# A minibinder against pyridoxamine 5'-phosphate oxidase

The starting design was a helical minibinder of 76 residues, set against pyridoxamine 5'-phosphate oxidase from the Terrabacteria group. All structures and binding effects described here were computed rather than measured, and may be mistaken.

Target sequence, possibly a single domain of the protein: MTSWADVQASSPELAEIVRRTFAVRKHATMATVRRNGEPRISGTEVDFHDDGHVYLGMMAGAQRAGDLRRYPRVAVHCPTEDPPADDPAAWPGDGKITARAREVEPFRFRLDIDTVVLTRVAAGAEELEITVWRAATGDTTVTRRG

Starting binder: RELSREEVERLFQLGKDYFGGNTAHNKEMVEIMAQFTEDEADAIDDIVFFVFLNFGDLITEDELFDLLSEALRNVN

Backbone model:
């Protein structure tokens, strides 16, 4: 079981920046797997809760709840914004989380985190910087692409 | 499938309940959503969630009726 608090303890700057990317707007995107194996994309709110966990809430009767009960894998992408043209480095970046979801209350799922990924513009505005934290290693890797 | 005005009223309440933190009607809402096919229910959930997230109390039942009716034509 890997909580958000574990990510925060391991890589506090990454965790804070990713949390901010999810706070840009309330509407994030989640991906689940349907019974037939096809992808499902749904809008969601992502709750970085005070108990150190991340939760996904959904309306009663949501089909994605059935998806997660059958197969608990989920990917979540922050709300997306374009980098500012006049200051691309001011872009908050794109945060993504992959996890296994466990229903702790009806239509409310707690995330057991697998990966946390942050993409942003590196200093000088000519490269992307991709930071990946993995639960399997407890470590981050950083890659830069021009 | 065509939506009745009563169905839209219930789905309007679903959005209000979720964003108001009211779980008292969850069982009824599960039963209502079960009356739709999987694709219909998914489209309804998508529309209701998005609309209430962005417009909150500004959305009317008539506006929701129009959006849901269009979405269900595209599913069926």
């Amino acid at each position: 079981m890997t909580s958000w608090a574990d990510v925060q303890a391991s890589s506090p700057e990454l965790a804070e920046i990713v949390r901010r990317t999810f706070a840009v707007r309330k509407h994030a995107t989640m991906a689940t797997v349907r019974r037939n194996g096809e992808p499902r994309i749904s809008g969601t709110e992502v709750d970085f809760h005070d108990d150190g966990h991340v939760y996904l809430g959904m309306m009663a009767g949501a089909q994605r709840a059935g998806d997660l009960r059958r197969y608990p894998r989920v990917a979540v992408h922050c709300p997306t914004e374009d980098p500012p043209a006049d200051d691309p480095a001011a872009w908050p970046g794109d945060g993504k989380i992959t996890a296994r979801a466990r229903e702790v209350e009806p239509f409310r799922f707690r995330l057991d985190i697998d990966t946390v990924v942050l993409t942003r513009v590196a200093a000088g505005a000519e490269e992307l910087e991709i930071t990946v934290w993995r639960a399997a290693t407890g470590d981050t890797t950083v890659t830069r692409r021009g | 499938r065509e939506l009745s005005r009563e169905e839209v009223e219930r789905l309007f309440q679903l959005g209000k309940d979720y964003f108001g933190g009211n779980t008292a009607h969850n069982k009824e809402m599960v039963e209502i959503m079960a009356q739709f096919t999987e694709d219909e229910a998914d489209a309804i959930d998508d529309i209701v969630f998005f609309v209430f997230l962005n417009f909150g109390d500004l959305i009317t039942e008539d506006e929701l009726f129009d959006l849901l009716s269009e979405a269900l034509r595209n599913v069926n």

Helix 3 of the binder supplied much of the interface. Its acidic residues formed salt bridges with target arginines: E38 with R34 and R40, D39 with R34, D42 with R40, and D45 with R64. Farther along, hydrophobic V48, F49, F50 and L53 covered a patch made of target K26, H27, G43 to E45, and M59. Binder Y18 on helix 1 met target G57 to M59, while N26, M29, V30 and M33 on helix 2 lay along target A60, G61 and F107.

Each step modified the best design so far, called the template.

## Helices 1 and 2 at the target's methionine loop

Step 1 changed H to N at position 25 and M to H at position 29, and the design ranked lower. Binder H25, in a loop, had made no lasting contact, whereas M29 had rested on target A60. Histidine is more polar and less flexible than methionine, but the variant could not be placed reliably, so the cause remained open.

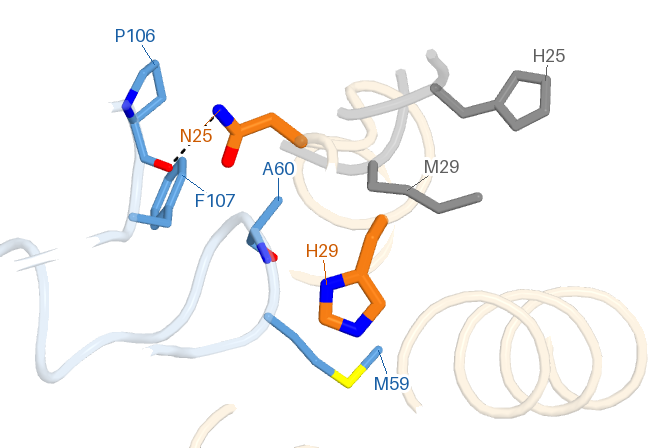
Substitutions H to N at 25 and M to H at 29 near target M59, A60 and F107, with old side chains gray, new ones orange and target residues blue. Only one of the repeated predictions is pictured each time, with dashes for its possible hydrogen bonds; a bond that most other predictions lack is treated as absent in the text.

Step 2 combined Y to F at position 18 with M to H at position 29. It underperformed badly in silico. Binder Y18 had lain against target M58 and M59 and hydrogen-bonded to the backbone of G57. Phenylalanine lacks the hydroxyl for that bond, although without a dependable model of the complex neither substitution could be singled out.

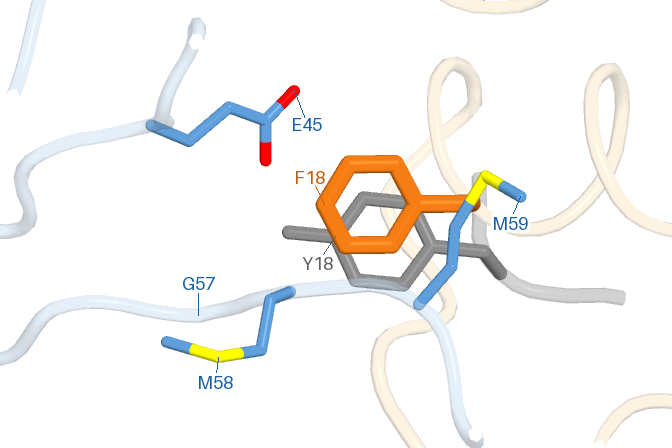
Y to F at position 18, beside target E45, G57, M58 and M59.

In step 3, Y to F at position 18 came with N to D at position 26, and the ranking hardly moved. Binder F18 lost the hydrogen bond but stayed against target M58 and M59, and D26 still touched target A60. The hydroxyl therefore seemed dispensable, at least alongside D26. The starting design remained the template.

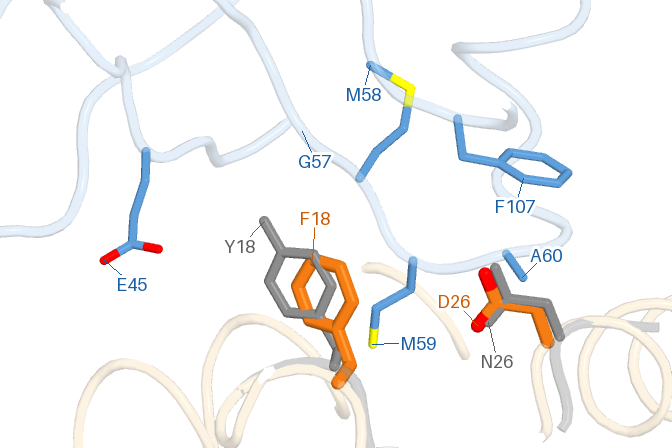
Y to F at 18 and N to D at 26, with target G57 to A60 and F107.

## The hydrophobic patch and its neighbors

Step 4 introduced F to W at position 19 and L to Y at position 53; the modelled interface deteriorated. Binder F19 had only grazed target E45, while L53 had fitted against target K26, H27 and E45. Larger rings may have crowded this region, but their placement was too uncertain to tell.

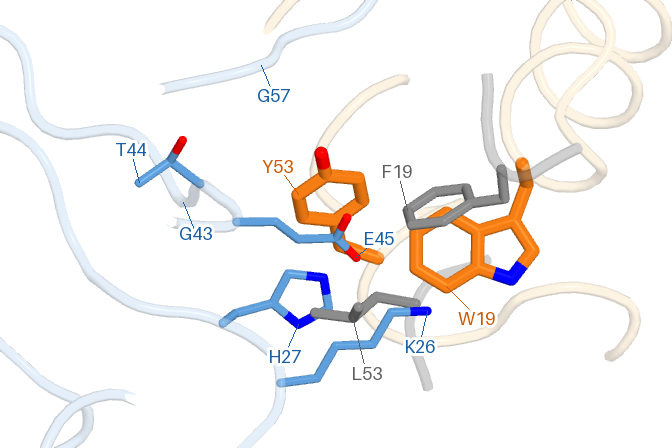
F to W at 19 and L to Y at 53, around target K26, H27 and E45.

With A to S at position 41 and V to L at position 48, step 5 ranked higher. The partners stayed the same: target Q63 for position 41 and target M59 for position 48. Leucine reaches farther and favors helices more than valine does, and serine offers a hydroxyl to the glutamine, so either could have helped. Both substitutions entered the template.

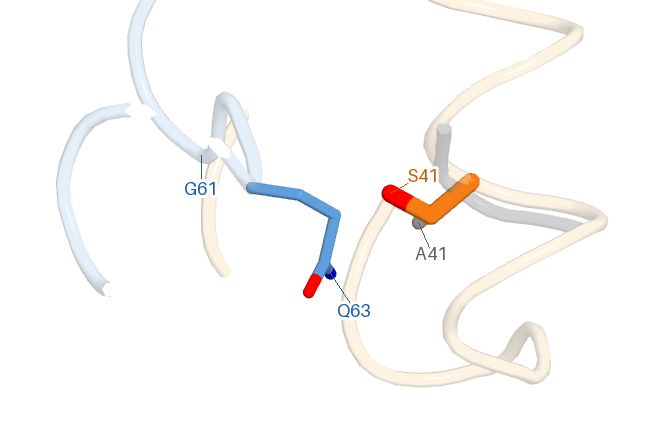
A to S at position 41, next to target G61 and Q63.

## Helix 3 and the target arginines

Step 6, E to N at position 38 with F to L at position 49, ranked far lower. Binder E38 had paired with target R34 and R40, despite lying near the like charge of target D67. Binder F49 had spread across target H27, G43 to E45, and M59. No convincing binding arrangement emerged, plausibly because both a charge and a broad aromatic surface had gone.

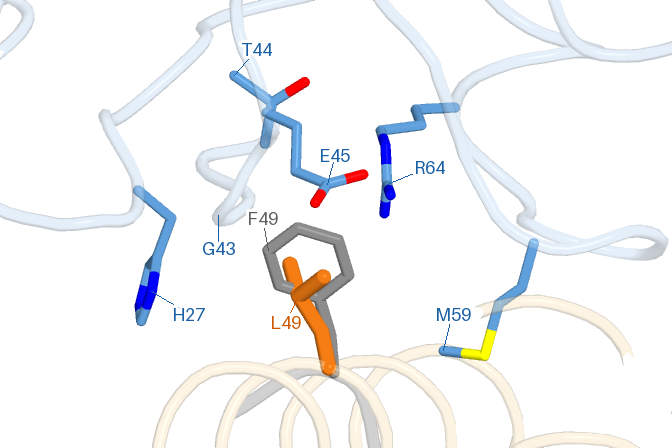
F to L at position 49, among target H27, G43 to E45, M59 and R64.

Step 7 changed D to W at position 39 and D to S at position 42, and the modelled interface deteriorated sharply. These aspartates had formed salt bridges with target R34 and R40, respectively. Neither replacement can offset an arginine's charge, which may explain why the binder had no well-defined position.

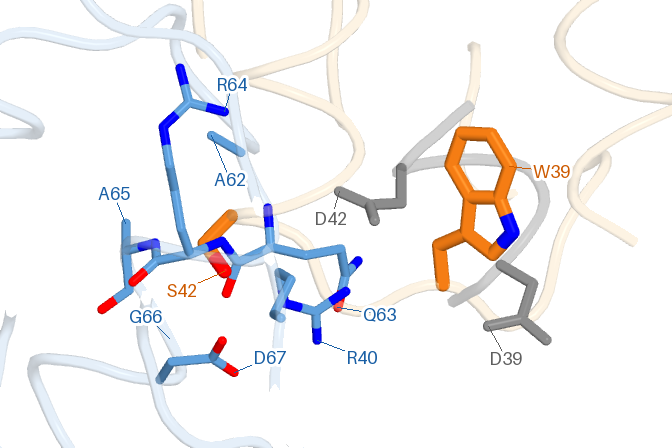
D to W at 39 and D to S at 42, superimposed on the template's pose near target R40, Q63, R64 and D67.

## Around target A60 and A62

Step 8 paired V to I at position 8 with M to H at position 29 and fell far below the template in the ranking. Binder V8 had no persistent target contact, while M29 had leaned on target M59 and A60. The complex was too uncertain to separate an interface effect from one within the binder's fold.

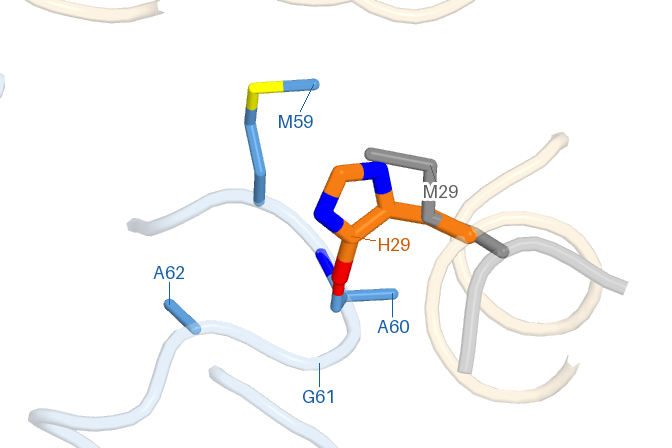
M to H at position 29, alongside target M59 to A62.

Step 9 brought N to V at position 26 and D to S at position 45, which together underperformed in silico. Binder V26 reached target F107 as well as A60. Binder S45 touched target M59 and A62 but gave up the salt bridge to R64, which passed to binder D46.

Elsewhere, binder Y18 traded target M58 for A60 and binder F19 gained target M59, while binder V30 and S41 lost target A60 and Q63, respectively. The new contacts apparently did not make up for the old ones.

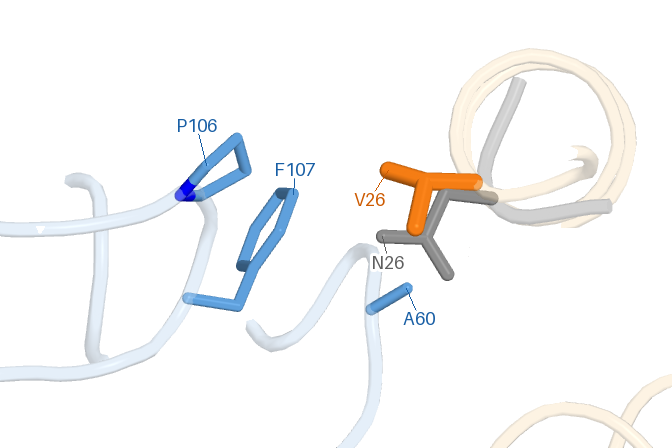
N to V at position 26, facing target A60, P106 and F107.

## The surface around target G43 to E45

In step 10, D to E at position 42 and F to N at position 49 produced a design that ranked lower. The longer E42 kept target R40 and added a salt bridge to R34. However, N49 retained only target H27 from the surface that phenylalanine had covered, and target M59 exchanged binder M29 for F19. The lost aromatic packing probably outweighed the added charge pairing.

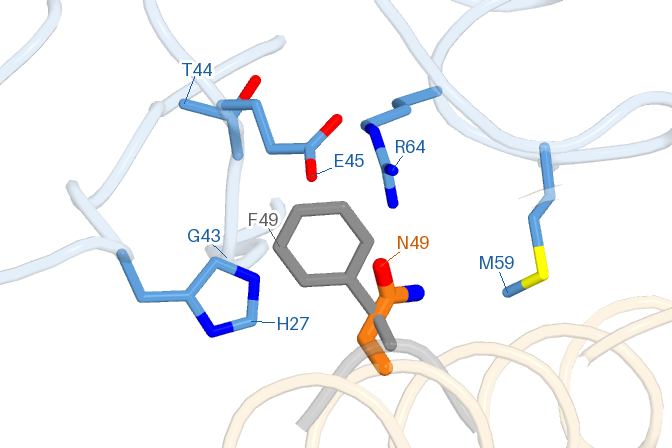
F to N at position 49, with target H27, G43 to E45, and M59.

Step 11 made the substitutions D to H at position 46 and F to Y at position 49. It ranked about level with the template and was not kept. Position 46 had no stable contact before or after. Binder Y49 preserved the ring's packing and added hydrogen bonds to the backbone of target T44 and E45 and to the E45 side chain, which also bonded to binder Y18. Such bonds need not bring a net gain, since polar groups must give up water to form them.

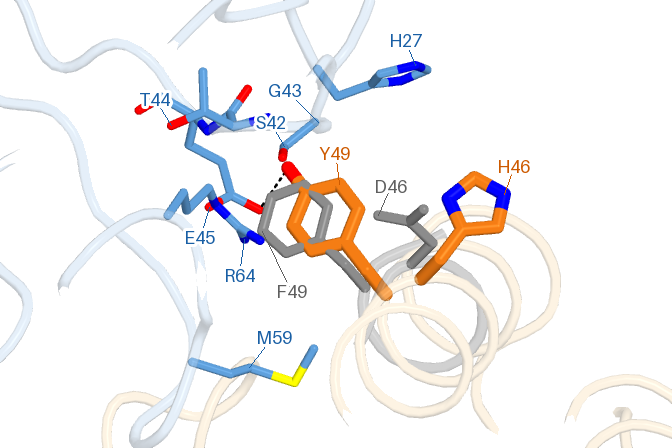
D to H at 46 and F to Y at 49, near target H27, T44, E45 and R64.

Step 12 changed Y to V at position 18 and L to Y at position 53, and ranked much lower. Valine could hardly cover target M58 and M59 as Y18 had, or reproduce its hydrogen bond, made in this template to the M58 backbone. Tyrosine at 53 may also have fitted poorly by target K26, H27 and E45. No trustworthy complex was obtained to distinguish these explanations.

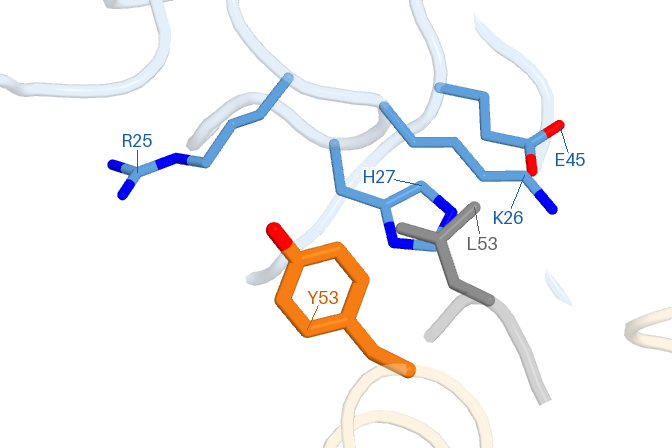
L to Y at position 53, beside target R25, K26, H27 and E45.

## The target stretch from M59 to R64

Step 13 joined N to D at position 26 with I to V at position 59 and outperformed the template in silico. Binder D26 touched target A60 just as asparagine had, and binder loop position 59 made no sustained contact in either form. The contacts did not explain the gain. Both substitutions were carried forward.

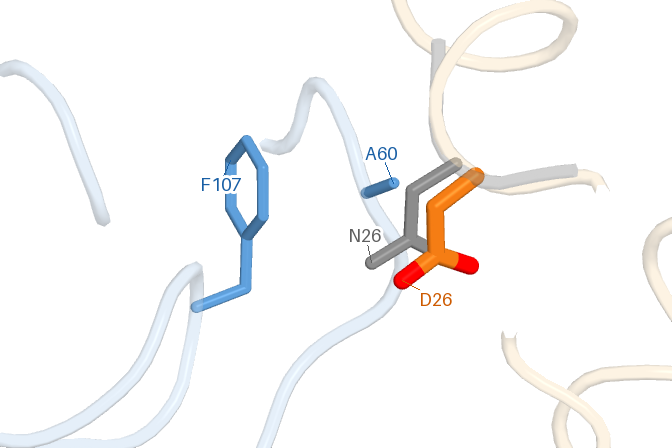
N to D at position 26, near target A60 and F107.

After S to T at position 41 and D to M at position 45 in step 14, the modelled interface deteriorated severely. In the template, binder S41 hydrogen-bonded to target Q63, and D45 lay on target A62 while pairing with R64. Methionine removed that charge, and branched threonine may have strained the helix. The variant's position on the target was unresolved.

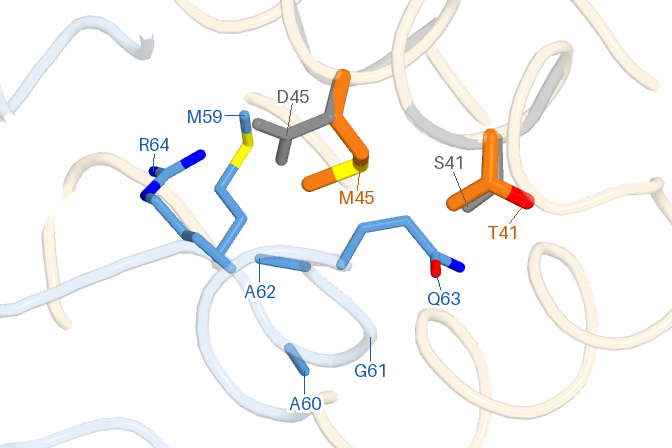
S to T at 41 and D to M at 45, overlaid on the template's pose by target A62, Q63 and R64.

Step 15 combined M to H at position 29 with N to A at position 74 and ranked lower. Histidine kept methionine's contacts with target M59 and A60, while position 74, on binder helix 4, had no regular target partner either way. Nothing in these contacts accounted for the decline.

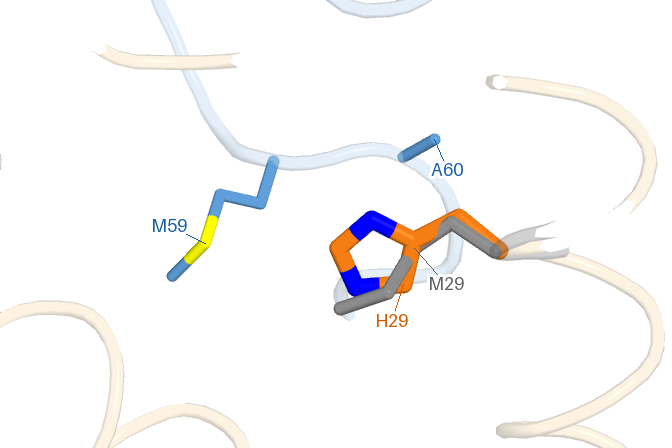
M to H at position 29, against target M59 and A60.

## The charged and nonpolar faces

Step 16, F to H at position 19 with E to N at position 38, underperformed by a wide margin in silico. Binder F19 had merely brushed target E45, whereas E38 had paired with target R40 and touched Q63. As in step 6, a design with N38 could not be positioned with confidence. This suggested that the charge mattered, though that substitution was never made alone.

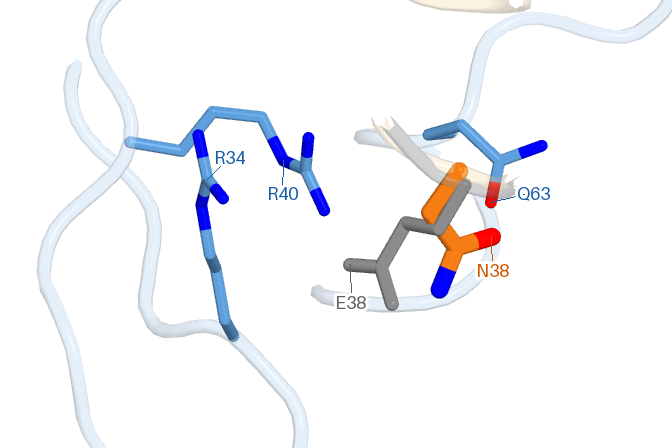
E to N at position 38, with target R34, R40 and Q63.

Step 17 changed L to W at position 48 and F to H at position 49; it ranked far lower. Binder W48 stayed on target M59. Binder H49 hydrogen-bonded to target E45 and R64 but packed only against T44, losing the packing with G43, E45 and M59.

Binder Y18 left target M59 for contact with G57 and a hydrogen bond to E45. Binder H25 gained target P106, while D26 and D42 lost their packing against target A60 and R40, respectively. New polar bonds seemed a poor exchange for the disturbed packing.

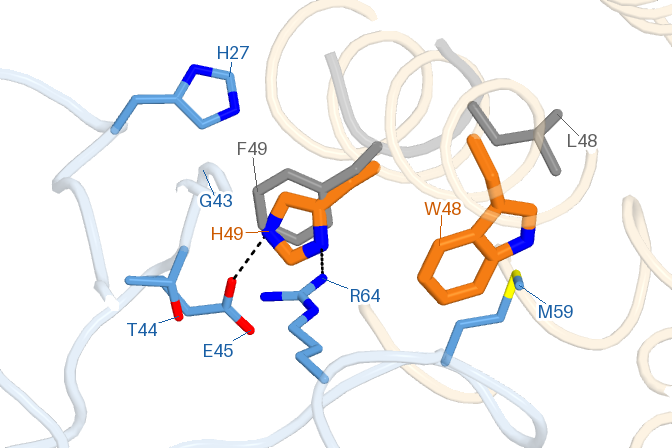
L to W at 48 and F to H at 49, among target T44, E45, M59 and R64.

Step 18 paired G to A at position 20 with M to H at position 29, and the modelled interface improved. Both substitutions were kept. Binder H29 retained target M59 and A60, and position 20 had no consistent target contact before or after. Alanine may have steadied helix 1, which carries Y18 and F19. Since every earlier design with H29 had ranked lower, A20 was the likelier contributor, but no variant isolated it.

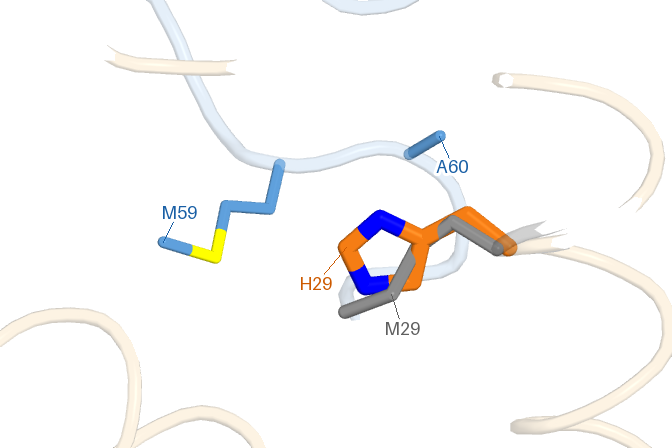
M to H at position 29, beside target M59 and A60.

## The interface as a whole

The design from step 18 was the best overall and ranked far higher than the start, with a confidently predicted interface. It carried A20, D26, H29, S41, L48 and V59.

Final binder: RELSREEVERLFQLGKDYFAGNTAHDKEHVEIMAQFTEDESDAIDDILFFVFLNFGDLVTEDELFDLLSEALRNVN

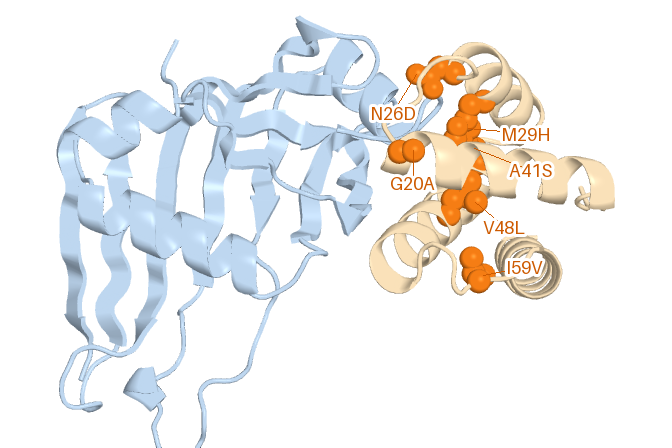
The final complex, with the target pale blue, the binder pale orange and side chains that differ from the start as orange spheres.

The predictions favored acidic side chains at binder positions 38, 39, 42 and 45, facing target R34, R40 and R64. They also favored a six-membered aromatic ring at 49 over target G43 to E45, and another at 18 against target M58 and M59. Designs with phenylalanine or tyrosine ranked comparably at either site. The best design had leucine at binder positions 48 and 53, serine at 41 beside target Q63, and D26, H29 and V30 around target A60.

Because substitutions came in pairs, the preferences at single positions remained inferences. Taken together, the predictions argued against removing those acidic charges, putting a smaller or strongly polar residue in place of the rings at 18 and 49, or introducing bulky aromatics at 48 and 53. They favored modest substitutions that preserved the salt bridges and aromatic packing and may have supported the helices beneath them.